Reading a minibinder interface on a bacterial acyl-CoA thioesterase

A surface that mixes nonpolar side chains with charged ones poses a chemical problem: a binder must cover the greasy parts without leaving nearby charges stripped of water and unpaired. The target here, a bacterial acyl-CoA thioesterase, presents such a surface to a 66-residue minibinder with two helices. All structures and binding verdicts below come from computation, and none from experiment.

Target sequence: MTELMLPNDANTLGNVLGGKVLHLVDIAAALAAHRHCRRQVVTASMDRVDFHHPVKIGQVMTLRASVNFVSRTSMEVGVKVLAENLMTGETRHTASAYATFVALDDLGHPTPVPPLEPVTDDDRRRMEEGQARRELRMAEIRRKKDRQSGSGRTESAR

Starting binder sequence: QRRFDEEDDDDEAYYYLQAAIARLRRRLRSGGVDDDEERARLEQLLARLEDAQREVRERIRRRRAQ

Computed backbone of the complex, before any changes:
Amino acid sequence: MTELMLPNDANTLGNVLGGKVLHLVDIAAALAAHRHCRRQVVTASMDRVDFHHPVKIGQVMTLRASVNFVSRTSMEVGVKVLAENLMTGETRHTASAYATFVALDDLGHPTPVPPLEPVTDDDRRRMEEGQARRELRMAEIRRKKDRQSGSGRTESAR
Amino acid sequence: QRRFDEEDDDDEAYYYLQAAIARLRRRLRSGGVDDDEERARLEQLLARLEDAQREVRERIRRRRAQ
Repeated sequence: MTELMLPNDANTLGNVLGGKVLHLVDIAAALAAHRHCRRQVVTASMDRVDFHHPVKIGQVMTLRASVNFVSRTSMEVGVKVLAENLMTGETRHTASAYATFVALDDLGHPTPVPPLEPVTDDDRRRMEEGQARRELRMAEIRRKKDRQSGSGRTESAR
Repeated sequence: QRRFDEEDDDDEAYYYLQAAIARLRRRLRSGGVDDDEERARLEQLLARLEDAQREVRERIRRRRAQ
């Protein structure tokens, strides 16, 4: 996915707004998730956005997205953001992000996603790193669930 | 734990649906959706996600009652 950065995308210093970068990251990641599962997807979270360099007006942003890890009905997508100076051809890795998507059936329910088959050592490393990020997210979900149970916010089936 | 545990899968689906619903509600409230057709499509998606979340919650509830 490739986009030219325009003046309206930037602040008064000529730096592209983080919100614009995040918007494009979400689009690129959703396409990668969709291609993996061939299902409608919805963004559940946008995690761990690291900005390495500012993106400037007149630069071309290239976003490379890949599915790193899958759970039963969800996918983590990693996005690498590159900025190209069209005058010089110089390209920099300017940001990295991870997004989590839920695959949906025709009724909008979570549906199983195809397994991810790692081929290279890089594939396996990305999968291991994605699993670690998921475990941190699940630990936080369980921690919030435990605190909320103490407040009486429980499902009615108790 | 690393396996597809049915309880963990339901908990994960519930919380991810909740997060997705929250994001979609914010988008609809913010006024950033100007196109009527896009707004209608997102509202339909939101309703479907809310239905799906209720079904996941009910499944969790039935399992705990057993």

The site includes the target's Val42, Ala44, Thr100 and Val102 on strands, a helix running through Arg134 to Lys145, and loops carrying Arg72 and His109. Each trial mutates the current lead, initially the starting binder, and is compared with it.

Q: Indicate whether A52S raises, lowers or preserves predicted binding to the target.

A: It preserves it. Ala52, on the binder's second helix, rests against the target's His109. Serine keeps that contact and adds a hydrogen bond to the backbone of Gly108. The bond may only repay the cost of taking a hydroxyl out of water. The current lead is unchanged.

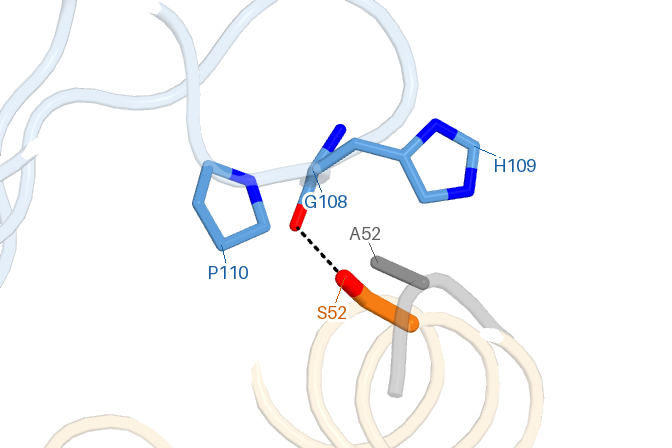
A52S beside the target's Gly108, His109 and Pro110, with the old side chain gray, the new one orange and target residues blue. Throughout, dashed lines are the polar contacts of just the one model drawn; the description keeps to bonds found in a majority of the models.

Q: Do R23E and L45F together do anything to predicted binding?

A: Yes, they weaken it greatly. The binder's Arg23, on the first helix, lies against the target's Thr43, while Leu45 on the second only grazes Gln40, Val42 and Leu104. The mutant has no reliable modelled pose, so its contacts are unknown. Charge reversal or a bulky ring could be responsible, and both mutations are dropped.

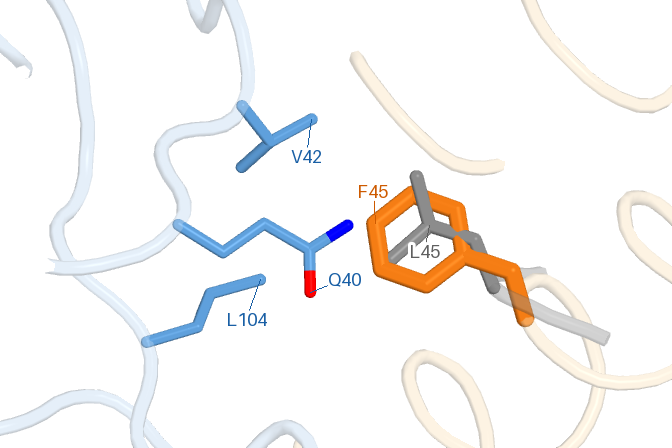
L45F with the target's Gln40, Val42 and Leu104.

Q: Would E12K with R61Q be considered an affinity-maturing change?

A: No, predicted affinity erodes severely. On the first helix, the binder's Glu12 hydrogen-bonds to the target's Ser71, touches Met138 and forms a salt bridge with Arg134. The binder's Arg61 has no stable partner. The mutant cannot be placed with confidence, but a positive lysine facing Arg134 is the likelier culprit. Neither mutation is kept.

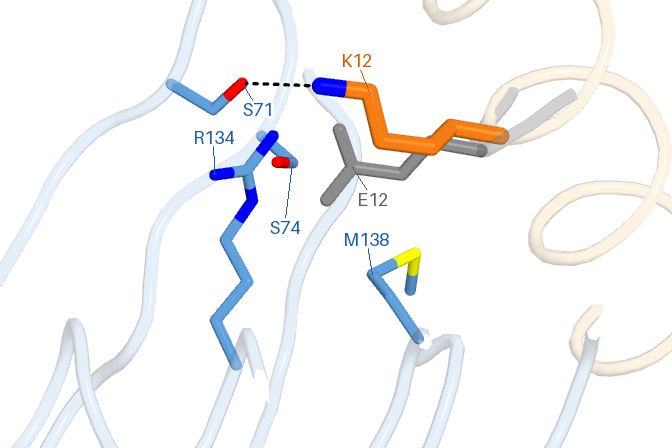
E12K with the target's Ser71, Ser74, Arg134 and Met138.

Q: Indicate whether A20E with E55D raises, lowers or preserves predicted binding.

A: The pair lowers it sharply. The binder's Ala20 sits on the target's Val42, and Glu55, on the second helix, hydrogen-bonds to His109. No trustworthy pose emerges for the mutant. Glutamate may force a charge against nonpolar Val42, or the shorter aspartate may fall short of His109. The trial cannot separate these possibilities, and the current lead stands.

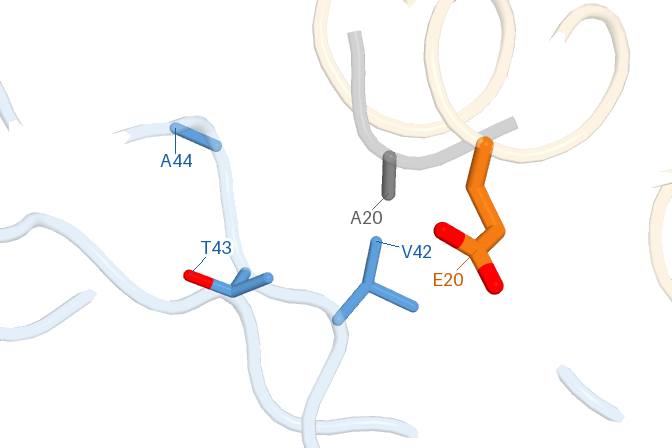
A20E with the target's Val42, Thr43 and Ala44.

Q: Does A19L do anything to predicted binding at all?

A: Yes, it strengthens it. Position 19, on the binder's first helix, contacts the target's Ala44 both before and after, and the binder's Tyr15 now also leans on the target's Arg137. Leucine probably covers more of the strand surface than alanine can, while still suiting a helix. The A19L design becomes the current lead.

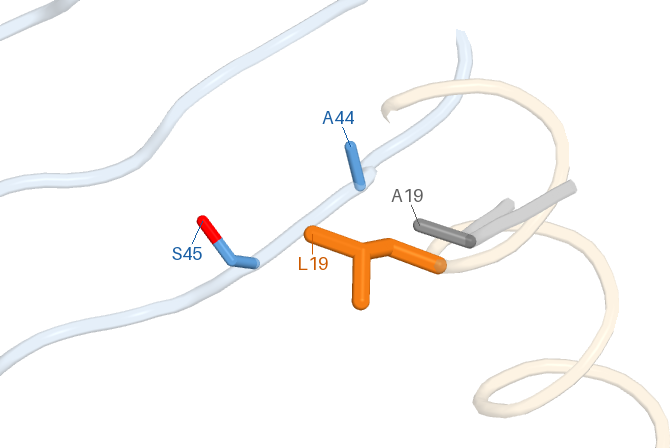
A19L with the target's Ala44 and Ser45.

Q: Would D8E be considered an affinity-maturing change?

A: No, predicted affinity stays flat. Asp8, early in the binder's first helix, touches the target's Met138 and pairs with Arg142. The longer glutamate retains these contacts and also reaches Arg134. Salt bridges exposed to water often add little, which may apply here. The current lead keeps Asp8.

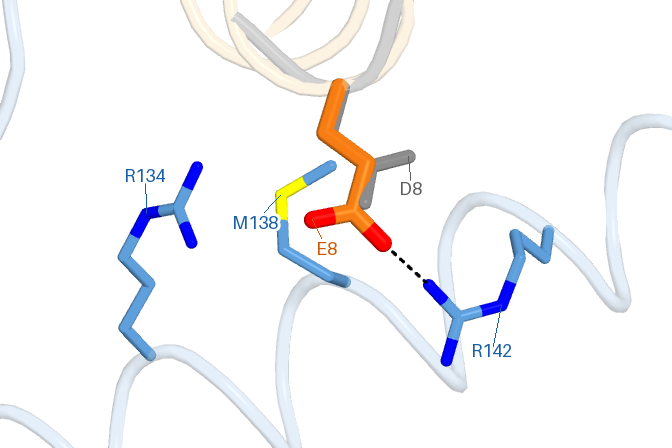
D8E with the target's Arg134, Met138 and Arg142.

Q: Indicate whether A13D raises, lowers or preserves predicted binding.

A: It preserves it. The binder's Ala13 merely brushes the target's Thr73 and Pro110. Aspartate forms a salt bridge with Arg72, hydrogen-bonds to Thr73 and rests on Pro110. Meanwhile, the binder's Asp9 loses a salt bridge with the target's Arg134, and its Tyr16 and Ala20 lose contact with the target's Ala44. Gains and losses may cancel, and the mutation is not adopted.

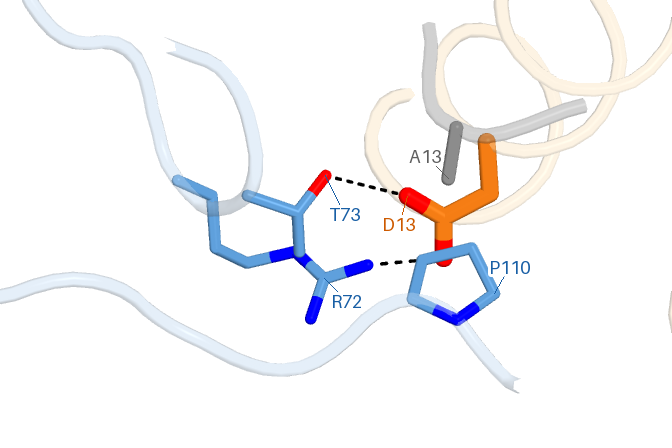
A13D with the target's Arg72, Thr73 and Pro110.

Q: Do D9E and A52S together do anything to predicted binding?

A: Yes, they weaken it. The binder's Asp9 lies against the target's Arg72 and pairs with Arg134, whereas glutamate pairs with Arg72 instead. The binder's Glu12 also loses a salt bridge with the target's Arg137, and Ser52 again bonds to the target's Gly108 backbone. Since A52S was neutral earlier, suspicion falls on D9E disturbing the charge network, though it is not tested alone. Both are discarded.

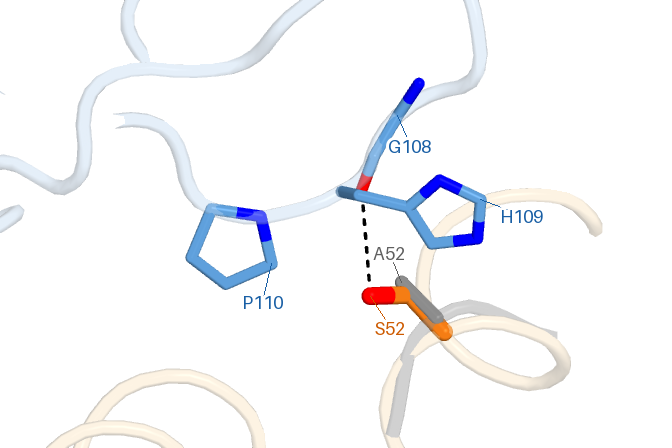
A52S with the target's Gly108, His109 and Pro110.

Q: Would D8E with Y16L be considered an affinity-maturing change?

A: Yes, it is predicted to mature affinity. Tyr16, in the middle of the binder's first helix, contacts the target's Ala44, Ser74, Thr100 and Arg137, with a hydrogen bond to that arginine. Leucine gives up the bond and the Ser74 contact, keeps the other packing and adds Val102. The binder's Glu8 touches the target's Met138 but lacks the Arg142 salt bridge that aspartate made.

D8E alone was neutral on this same design, so Y16L probably supplies the gain, perhaps by fitting the largely nonpolar patch more snugly. Both mutations join A19L in the current lead.

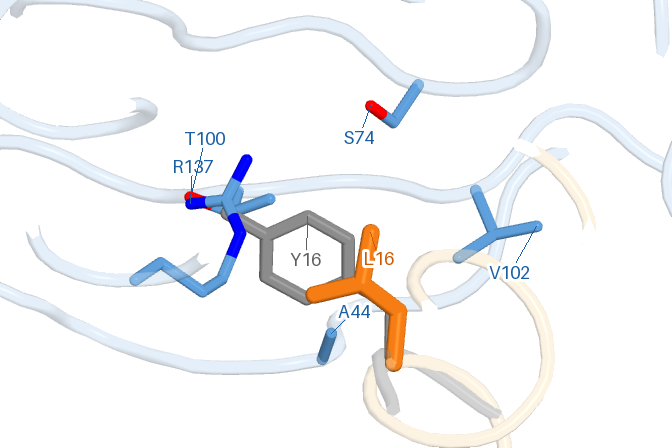
Y16L with the target's Ala44, Ser74, Thr100, Val102 and Arg137.

Q: Indicate whether R2N raises, lowers or preserves predicted binding.

A: It preserves it. Position 2 sits at the start of the binder's first helix, where neither arginine nor asparagine has a lasting contact with the target. The binder's distant Glu55 gains packing against the target's His109, without evident benefit. The current lead stays the same.

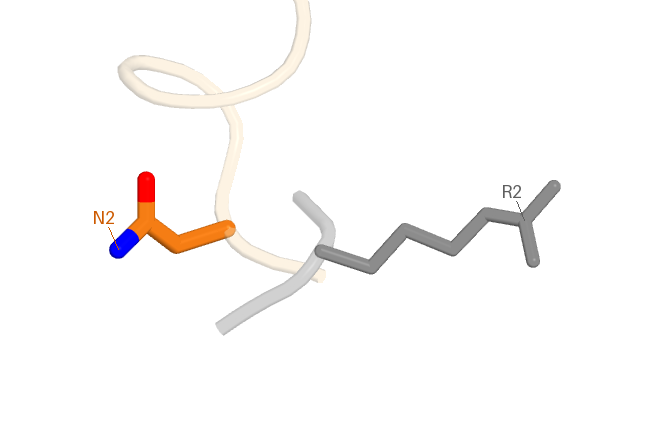
R2N, with the old binder laid onto the new pose and no target residue near enough to draw.

Q: Do Q1S and A52S together do anything to predicted binding?

A: Not really, they are neutral. The binder's first residue holds no steady target contact as glutamine or serine. Ser52 repeats its hydrogen bond to the target's Gly108 backbone, and the binder's Glu55 settles against the target's His109. Once again the added bond brings no computed advantage, and neither mutation is carried forward.

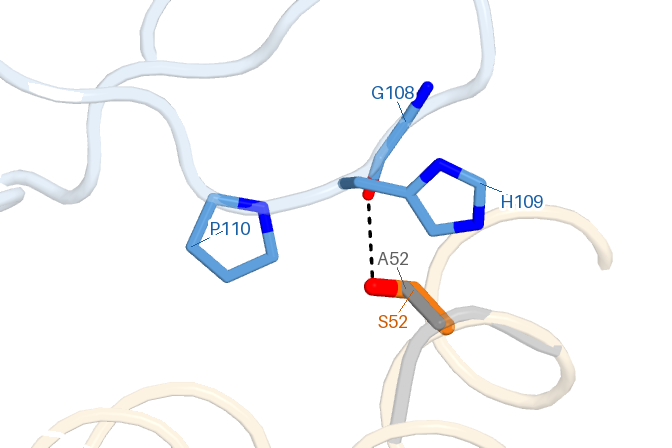
A52S with the target's Gly108, His109 and Pro110.

Q: Would L16V be considered an affinity-maturing change?

A: No, predicted affinity erodes by a large margin. The binder's Leu16 contacts the target's Ala44, Thr100, Val102 and Arg137. Valine keeps only Val102, now touching Val42 and Thr43 as the whole pose shifts. The binder's Glu12 moves its hydrogen bond from the target's Ser71 to Ser74, and the binder's Leu17 and Ala20 lose the target's Pro110 and Val42, respectively.

New contacts from the binder's Arg48 and Glu55 to the target's Gln40 and His109 do not compensate. Valine seems too short to fill the space that leucine or tyrosine occupies, and its branching near the backbone suits helices less well. Leu16 stays.

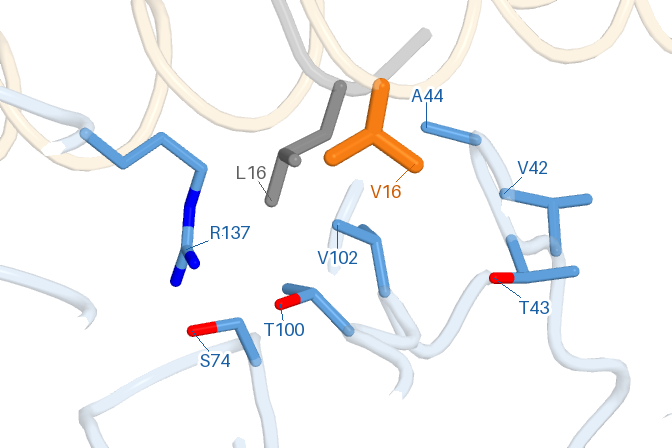
L16V with the target's Val42, Thr43, Ala44, Thr100, Val102 and Arg137.

Q: Indicate whether L16E raises, lowers or preserves predicted binding.

A: It lowers it, though less than valine does. Glutamate trades leucine's packing on the target's Ala44, Thr100, Val102 and Arg137 for a hydrogen bond to Ser74. It forms no salt bridge with Arg137, so the binder probably pays to place an unpaired charge on a mostly nonpolar surface. The current lead keeps leucine.

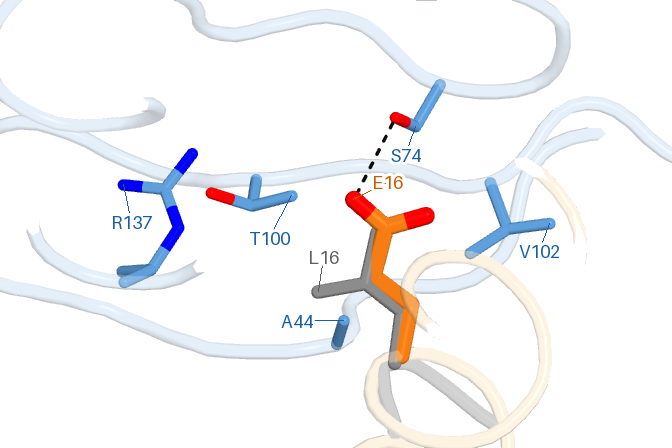
L16E with the target's Ala44, Ser74, Thr100, Val102 and Arg137.

Q: Does E12F do anything to predicted binding at all?

A: Yes, it weakens it. The binder's Glu12 hydrogen-bonds to the target's Ser71 and forms salt bridges with Arg134 and Arg137. Phenylalanine lies against all of these and Met138 but cannot make those bonds, and the binder's Leu16 loses contact with the target's Arg137. Along with the earlier lysine trial, this suggests that the position needs negative charge more than bulk. Glu12 is retained.

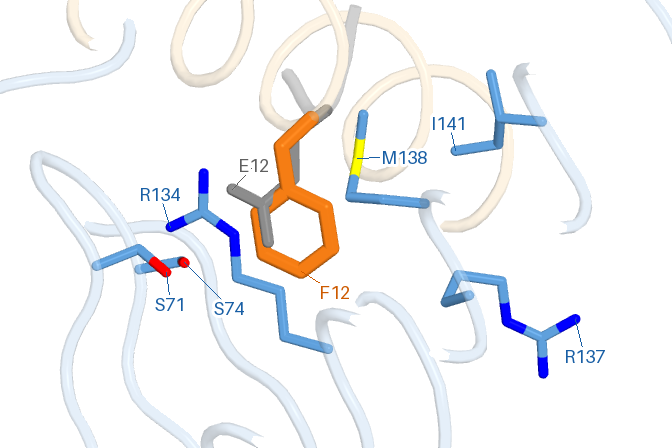
E12F with the target's Ser71, Arg134, Arg137 and Met138.

Q: Would D9H with L17R be considered an affinity-maturing change?

A: No, predicted affinity falls steeply. His9 on the binder still touches the target's Arg72 but loses the salt bridge that Asp9 makes with it in the current lead. The binder's Arg17 rests on the target's Pro110, as leucine did. The binder's Leu45 and Arg48 gain contacts with the target's Val42 and Gln40, to no avail. Removing an acid and adding a base near an arginine-rich surface may both hurt, but their shares are unknown. The pair is dropped.

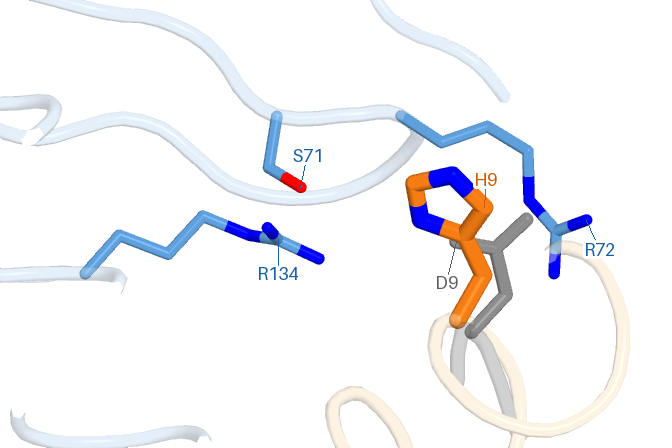
D9H with the target's Ser71, Arg72 and Arg134.

Q: Indicate whether L19V with R64N raises, lowers or preserves predicted binding.

A: The pair lowers it. The binder's Val19 contacts the target's Ala44 just as leucine does, and position 64, near the binder's end, has no stable partner either way. The contacts therefore do not explain the loss. Leucine outperforming alanine earlier hints that reach matters at position 19, although R64N cannot be excluded. The current lead is unchanged.

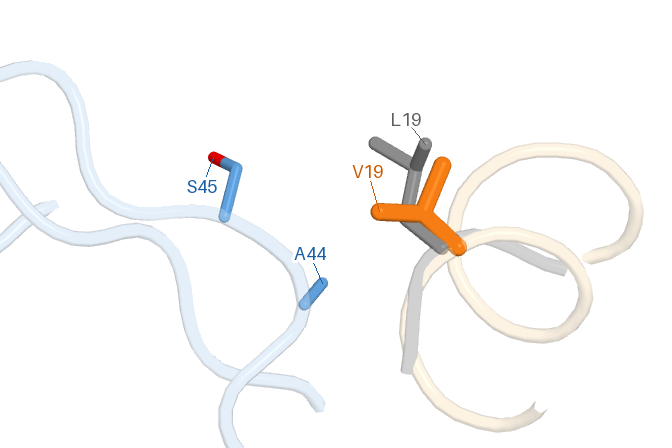
L19V with the target's Ala44 and Ser45.

Q: Do R23N and R48Y together do anything to predicted binding?

A: Yes, they weaken it. The binder's Arg23 pairs with the target's Asp26 and lies on Thr43, while asparagine only hydrogen-bonds to the Ala44 backbone. On the binder's second helix, Tyr48 keeps the arginine's packing on the target's Leu107 but loses its hydrogen bond to the Asp106 backbone. Either loss could matter, and both arginines stay.

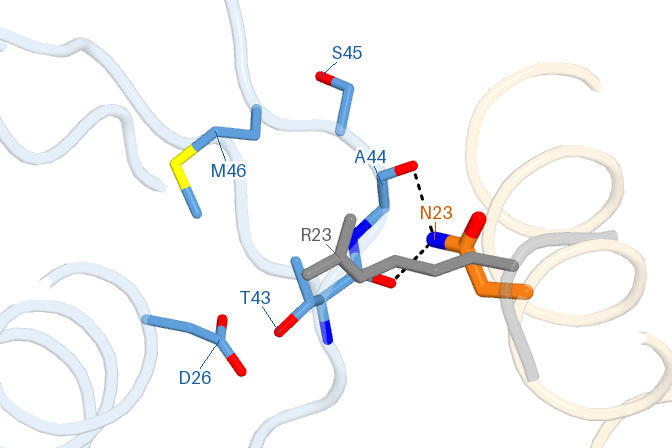
R23N with the target's Asp26, Thr43, Ala44, Ser45 and Met46.

Q: Would E8D with A13D be considered an affinity-maturing change?

A: No, predicted affinity stays flat. The binder's Asp8 keeps contact with the target's Met138 and regains the Arg142 salt bridge. The binder's Asp13 again engages the target's Arg72, Thr73 and Pro110, where alanine hardly touches. These polar gains may be offset by lost hydration, and neither mutation is adopted.

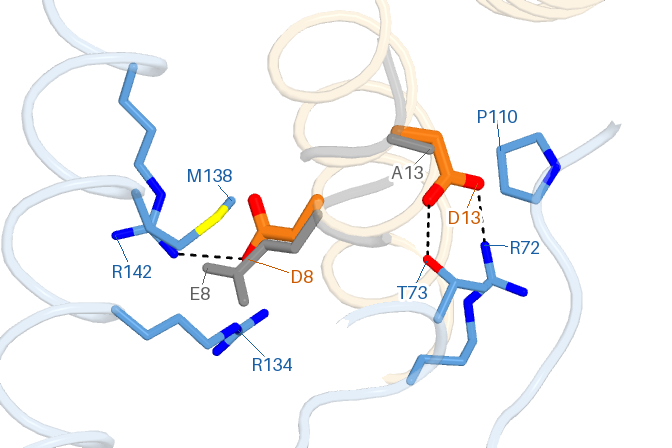
E8D and A13D with the target's Arg72, Thr73, Pro110, Arg134, Met138 and Arg142.

The best design overall carries D8E, Y16L and A19L. It is predicted to bind far better than the starting binder, with a confidently modelled interface.

Final binder sequence: QRRFDEEEDDDEAYYLLQLAIARLRRRLRSGGVDDDEERARLEQLLARLEDAQREVRERIRRRRAQ

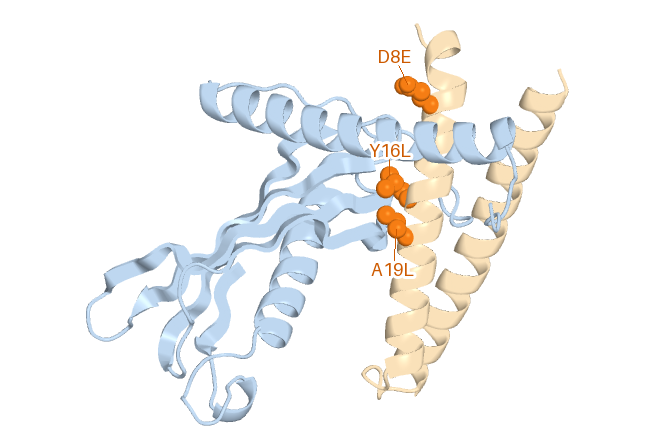
The final complex, with the target pale blue, the binder pale orange and side chains that differ from the start shown as orange spheres.

For this target, the predictions favor a nonpolar center on the binder's first helix. Leucine is the best residue tried at position 16, over the target's Ala44, Thr100 and Val102, and at position 19, beside Ala44. The binder's Leu17 covers the target's Pro110, while its Ala20 and Leu49 meet the target's Val42.

Around that center, the predictions favor matched charges: the binder's Glu12 facing the target's Arg134 and Arg137 and, less certainly, Asp9 facing the target's Arg72 and Arg23 facing its Asp26. Either acid serves at binder position 8, and extra polar bonds from positions 13 and 52 bring no computed gain.

The clearest things to avoid are valine or glutamate at binder position 16 and loss of the acid at position 12. Valine at 19, glutamate at 20 and arginine at 17 also look unfavorable in the predictions, though each was tried only alongside another mutation.